Variants of a minibinder against an ArnR1-like protein

The target is an ArnR1-like winged helix-turn-helix domain-containing protein from Methanosarcinales.

Target sequence: MTDDINPDYEYEVARFYQSLGINQGIGDIQYRLILKVLEANKDRSTEFSEIRKYTDPFAERGSIGSKIKTVFLRNELAVKIKHGGYKITNKGLVAANLLKVSTLFYREVDKLSNIIDRMP

Starting binder sequence: SREELVEELVESLRSLVAFVDFAVDEGEFELAKKAVKEVVKVAELILKYAKDPEDIEEVRRFLEKMKRVAQ

Predicted structure:
Amino acid sequence: MTDDINPDYEYEVARFYQSLGINQGIGDIQYRLILKVLEANKDRSTEFSEIRKYTDPFAERGSIGSKIKTVFLRNELAVKIKHGGYKITNKGLVAANLLKVSTLFYREVDKLSNIIDRMP
Amino acid sequence: SREELVEELVESLRSLVAFVDFAVDEGEFELAKKAVKEVVKVAELILKYAKDPEDIEEVRRFLEKMKRVAQ
């Protein structure tokens, strides 16, 4: 499940949305990776260390902890489990669907750029 | 062939319009408005090269729809 997460590709997608002026949410690499890990583990809790595996190349430990607290917990996209870890909520699953759709939109735009480059 | 490339562009345009519709349905209006800009670029490119009247009419309908979203 988490083996399908490609951090370099998520960064590419995030950069696209940043070029459109979307620097938070779907344009934020930390948000994208945290949400994808939580969604991949939707039926169980996710330890902080599992998230760090994907986010370490892009951000410091403190930055990721803060993002989880201020975006995911505060907005109820995830809940903290009493004995450790985080679990995605139904609201978080809706956000994950938006994230998936945001990726598909980028793929269509990128595909069109390749088609345009092949036109005379 | 050019006709095949135009048909690929039209299919991709349909997918991009579907994304805009989805964003609007989810209340993501700023995202939808920003996405319209990409859709319009593709639509205008199709109109530059398209010769099939059915394709041209479909693209013009999409452009009308996108104009309403951008407002």

All structures and binding outcomes here are computational estimates, and none has been measured.

The first design changes binder leucine 16 to phenylalanine, and the predicted binding verdict is unfavorable. Leu16, on the binder's first helix, lies against target Phe105, Glu108 and Leu112. The variant has no reliable bound arrangement, perhaps because a rigid ring is too bulky there. The starting sequence remains the template, the best design so far and the one on which each edit is made.

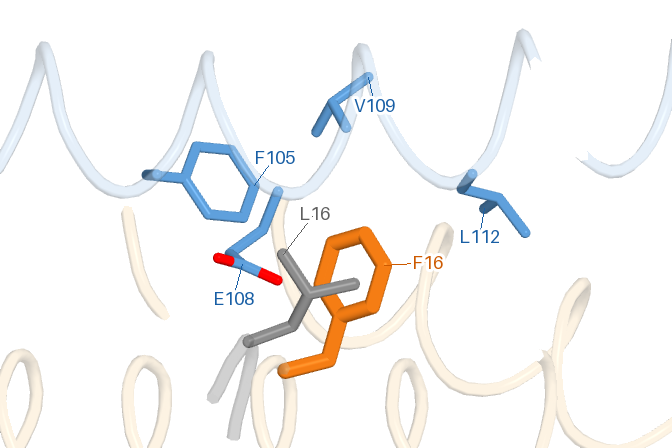
Binder leucine 16 to phenylalanine near target Phe105, Glu108 and Leu112, with the old side chain gray, the new one orange and target residues blue. Throughout, dashed lines are the polar contacts of just the one model drawn; some don't hold up in repeat predictions, and the text doesn't count them.

Changing serine 12 to alanine gives weaker computed binding. Binder Ser12 hydrogen-bonds to target Glu108 and touches Leu112. Alanine lacks the hydroxyl, which may explain why the variant cannot be placed with confidence.

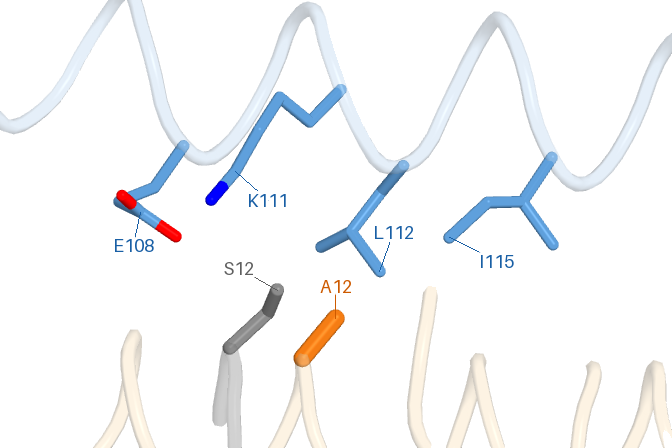
Serine 12 to alanine, beside target Glu108 and Leu112.

The predicted effect of leucine 16 to lysine is reduced engagement of the target. No dependable complex emerges, but a charge between target Phe105 and Leu112 probably costs more than nearby Glu108 can repay.

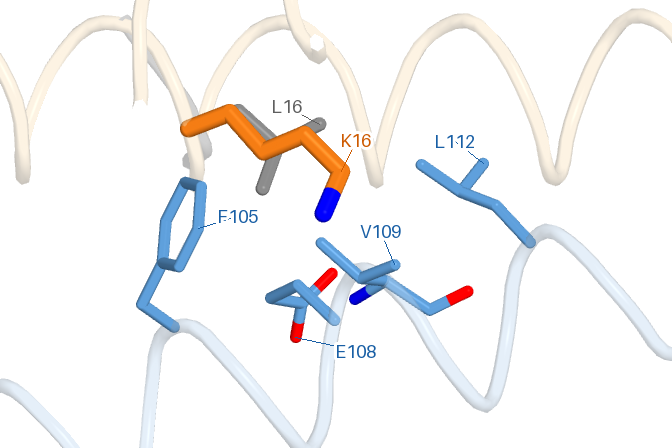
Leucine 16 to lysine, overlaid on the template's pose near target Phe105, Glu108 and Leu112.

According to the prediction, the leucine 16 to asparagine variant binds worse than the template. Its placement is also uncertain. Asparagine is close to leucine in size but polar, so the three substitutions together suggest that this site needs both a hydrophobic side chain and a particular shape.

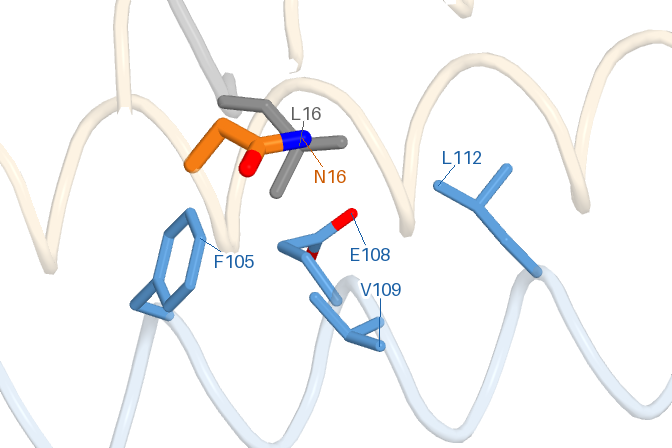
Leucine 16 to asparagine, overlaid on the template's pose near target Phe105, Val109 and Leu112.

Judged against the template, the phenylalanine 22 to asparagine variant has a looser predicted hold. The ring of binder Phe22 covers target Val101. A short amide presumably cannot shield that nonpolar surface, although the model is too uncertain to show this.

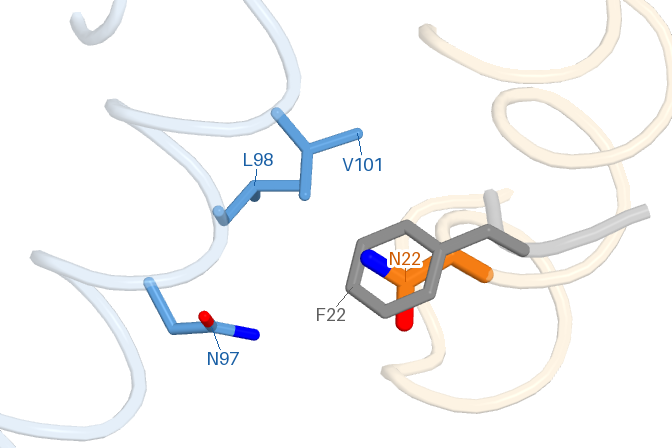
Phenylalanine 22 to asparagine, with target Asn97, Leu98 and Val101.

For phenylalanine 22 to tyrosine, the predicted verdict is favorable. The ring still rests on target Val101, and the residue now hydrogen-bonds to target Asn97. The likely advantage is that tyrosine reaches a polar neighbor without giving up nonpolar contact. Tyr22 enters the template.

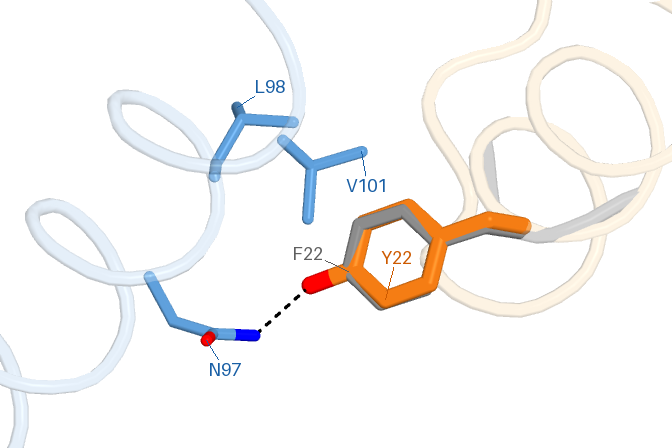
Phenylalanine 22 to tyrosine, with target Asn97, Leu98 and Val101.

Computed binding for phenylalanine 19 to arginine is much weaker. Binder Phe19 sits against target Val101 and Phe105. The variant finds no clear binding position, plausibly because this hydrophobic patch offers little to a charged group.

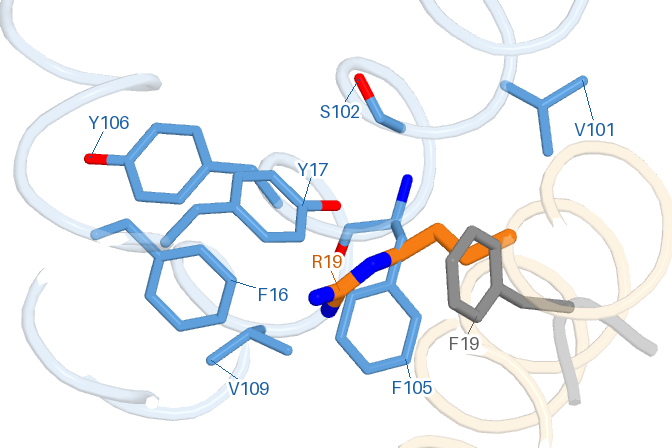
Phenylalanine 19 to arginine, overlaid on the template's pose near target Val101 and Phe105.

The modelled effect of glutamate 38 to aspartate is sharply reduced engagement. Glu38, on the binder's second helix, lies along target Phe105 and Val109. The new contacts are uncertain, but since the charge is kept, the loss suggests that glutamate's extra methylene supplies useful reach and packing.

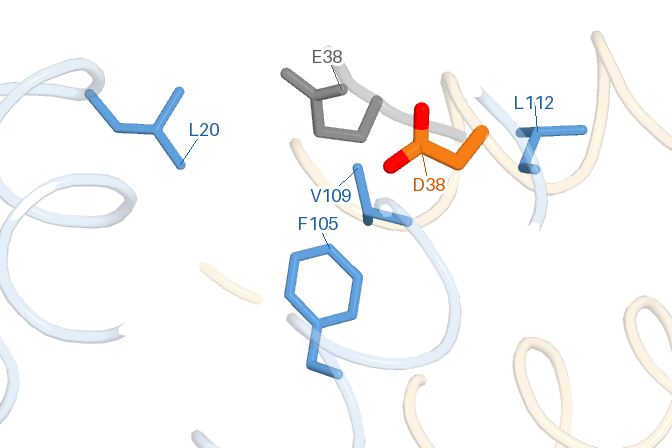
Glutamate 38 to aspartate, near target Leu20, Phe105 and Val109.

The glutamate 28 to aspartate variant is predicted to bind worse than the template. Glu28, in the loop between the binder's helices, touches target Leu98. A shorter side chain may not reach it, though there is no trustworthy pose to check.

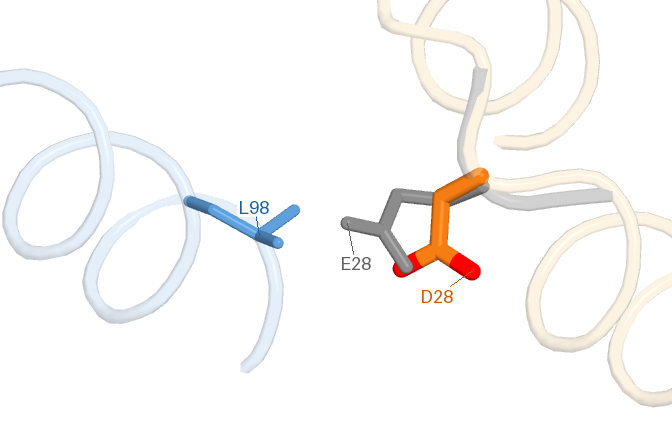
Glutamate 28 to aspartate, beside target Leu98.

Compared with the template, the glutamate 28 to asparagine variant is expected to hold more loosely. It too lacks a well-defined complex. Both shorter residues lose ground, charged or neutral, which hints that length matters opposite target Leu98.

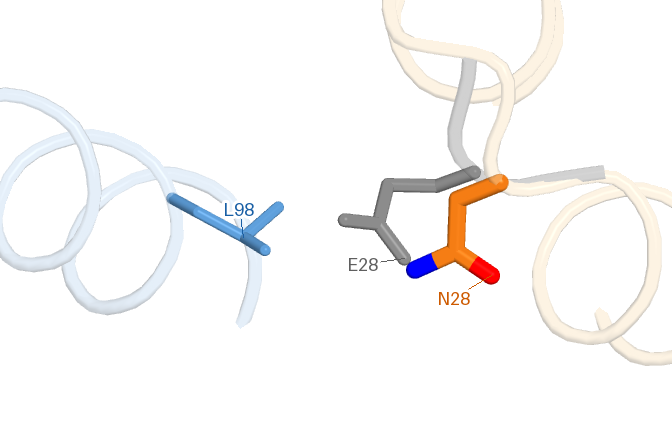
Glutamate 28 to asparagine, beside target Leu98.

For phenylalanine 19 to methionine, the computed verdict is strongly unfavorable. The bound geometry is unresolved, but hydrophobicity alone seems insufficient here. Like arginine, methionine lacks the broad aromatic face that phenylalanine presents to target Val101 and Phe105.

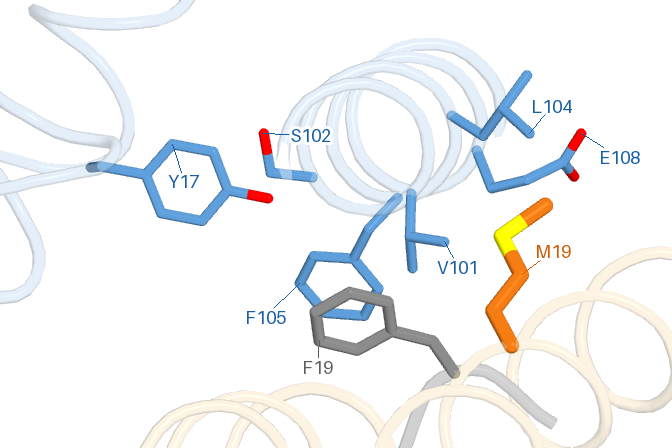
Phenylalanine 19 to methionine, near target Val101, Leu104 and Phe105.

Changing tyrosine 22 to serine gives far weaker computed binding. The model does not settle on a pose. Serine keeps a hydroxyl, but without the ring it probably neither covers target Val101 nor reaches Asn97.

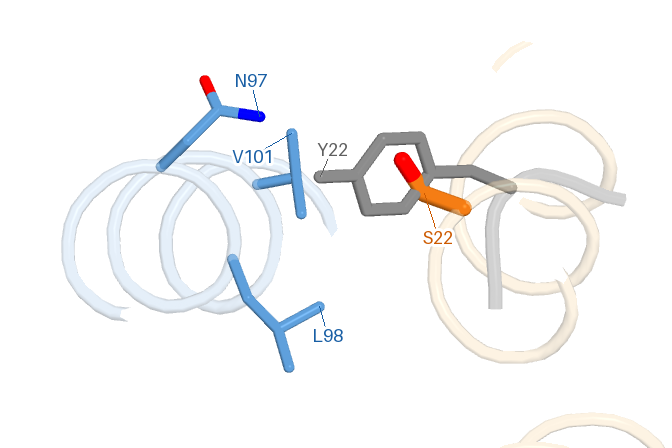
Tyrosine 22 to serine, with target Asn97, Leu98 and Val101.

The predicted effect of serine 12 to lysine is greatly reduced engagement. Lysine could in principle pair with target Glu108, serine's hydrogen-bond partner, yet no convincing complex forms. Together with the alanine result, this suggests a close-fitting site that suits a small hydrogen-bond donor.

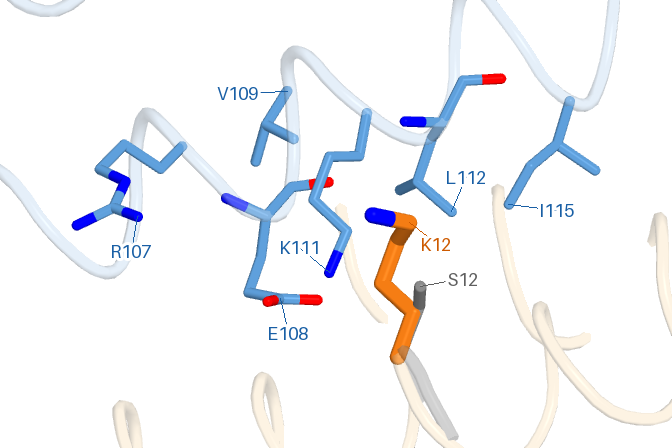
Serine 12 to lysine, overlaid on the template's pose near target Glu108, Lys111 and Leu112.

According to the prediction, the leucine 13 to phenylalanine variant binds worse than the template. Binder Leu13 has no consistent contact with the target and the variant's placement is doubtful, so the contacts do not explain the result.

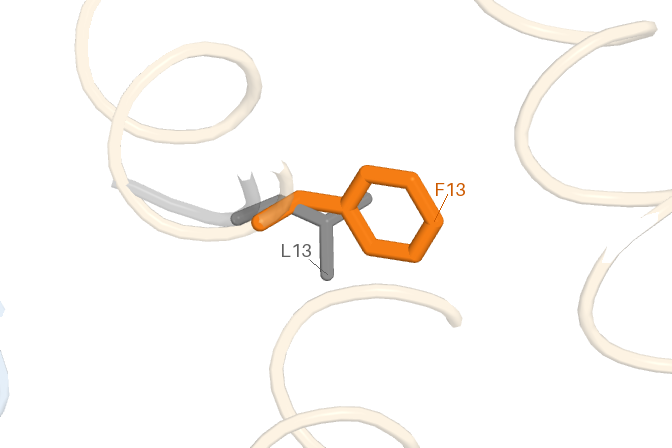
Leucine 13 to phenylalanine, overlaid on the template's pose, with no target residue close enough to draw.

Judged against the template, the alanine 35 to leucine variant has a far firmer predicted hold. Both side chains meet target Phe105 from the second helix, but leucine probably fills space that a methyl group leaves empty. Binder Val39 now also touches that ring, and binder Lys34 gains a hydrogen bond to the backbone of target Gly21. Leu35 joins Tyr22 in the template.

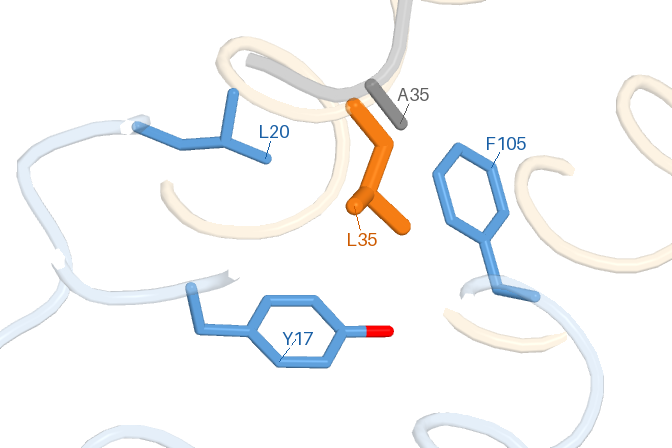
Alanine 35 to leucine, near target Tyr17, Leu20 and Phe105.

For glutamate 28 to leucine, the predicted verdict is unfavorable. Leucine touches target Leu98 as glutamate does, so the contacts give no clear reason. A polar tip may simply suit this loop position better.

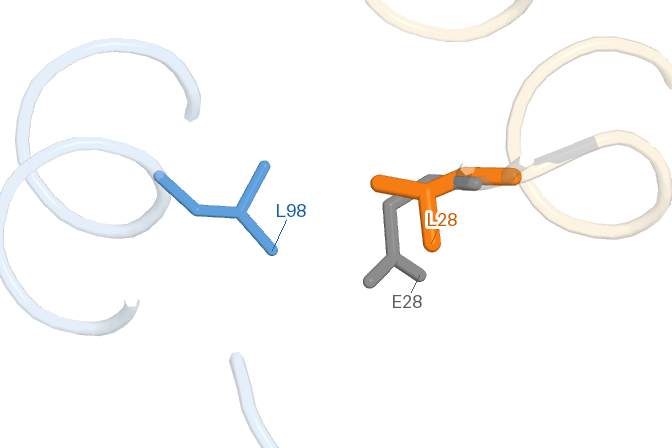
Glutamate 28 to leucine, beside target Leu98.

Computed binding for glutamate 28 to proline is much weaker. Proline only grazes target Leu98, and the distant hydrogen bond from binder Ser12 to target Glu108 disappears. Its constrained backbone may reshape the loop and shift how the helices sit.

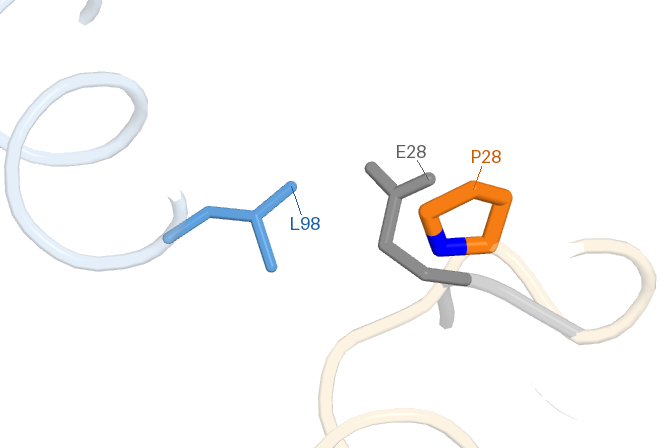
Glutamate 28 to proline, beside target Leu98.

The modelled effect of leucine 35 to isoleucine is a large drop in engagement. Both isomers contact target Phe105, so that contact alone does not account for it. Isoleucine branches nearer the backbone and may fit the available space less well.

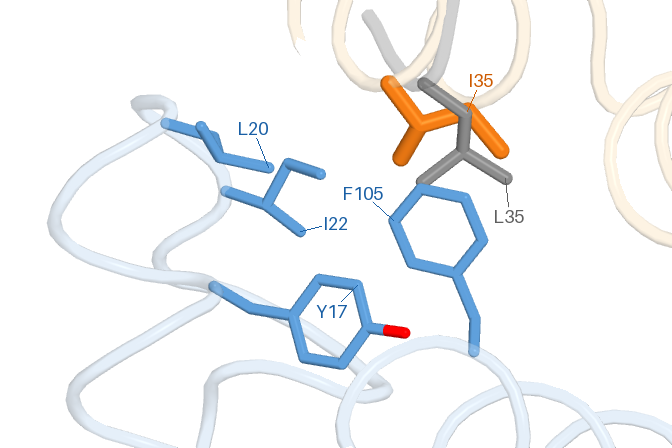
Leucine 35 to isoleucine, near target Tyr17, Leu20, Ile22 and Phe105.

The valine 42 to tyrosine variant is predicted to bind better than the template. Valine touches target Leu112, whereas tyrosine spans both Val109 and Leu112. Relative to the template, binder Leu9 and Ser12 gain contact with target Leu112, and binder Leu16 with target Val109. In exchange, target Arg118 loses its salt bridge to binder Glu8 and its contact with binder Leu5, and binder Glu38 leaves target Leu20. Broader central packing apparently outweighs these losses, and Tyr42 is kept.

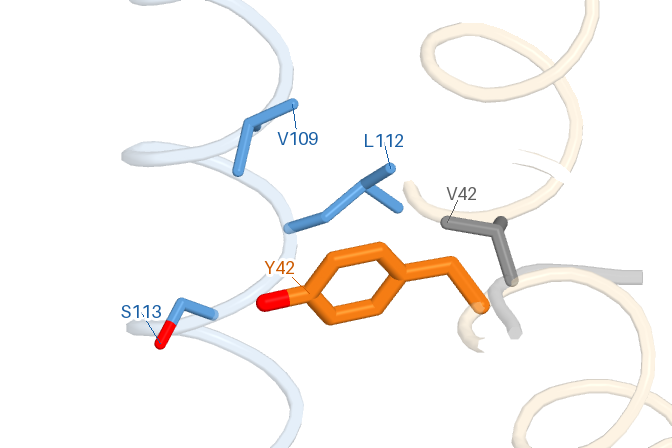
Valine 42 to tyrosine, near target Val109, Leu112 and Ser113.

The best design of the series carries Tyr22, Leu35 and Tyr42. Its interface is modelled with confidence, and it is predicted to bind far better than the starting sequence.

Final binder sequence: SREELVEELVESLRSLVAFVDYAVDEGEFELAKKLVKEVVKYAELILKYAKDPEDIEEVRRFLEKMKRVAQ

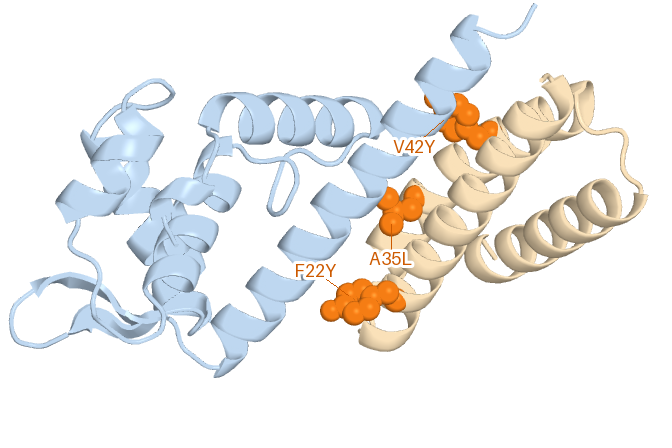
The whole final complex, with the target pale blue, the binder pale orange and the side chains that differ from the start as orange spheres.

The predictions favor a binder that covers the target's hydrophobic helical face from Leu98 to Ile116, especially around Phe105, Val109 and Leu112. On the binder's first helix, they favor a small serine at 12 to bond with target Glu108, leucine at 16, and aromatic rings at 19 and 22. Tyrosine is preferred at 22, although in the final complex it rests on target Leu98 and Val101 without the bond to Asn97, so that bond may be dispensable.

On the second helix, they favor leucine at 35 and the full length of glutamate at 38 against target Phe105, with tyrosine at 42 across target Val109 and Leu112. In the loop, glutamate at 28 outranks every replacement tried. Binder Leu5, Leu9, Leu45 and Tyr49 cover target Ile115, Ile116 and Met119, while binder Leu31 and Lys34 meet the target loop from Gly21 to Ile26, but no edit tests these positions.

The predictions disfavor positive charges at binder positions 12, 16 and 19, loss of the hydroxyl at 12 or the rings at 19 and 22, shortened glutamates, and proline or leucine at 28. Even hydrophobic edits appear to need a matching shape, since phenylalanine at 13 or 16 and isoleucine at 35 all rank below leucine.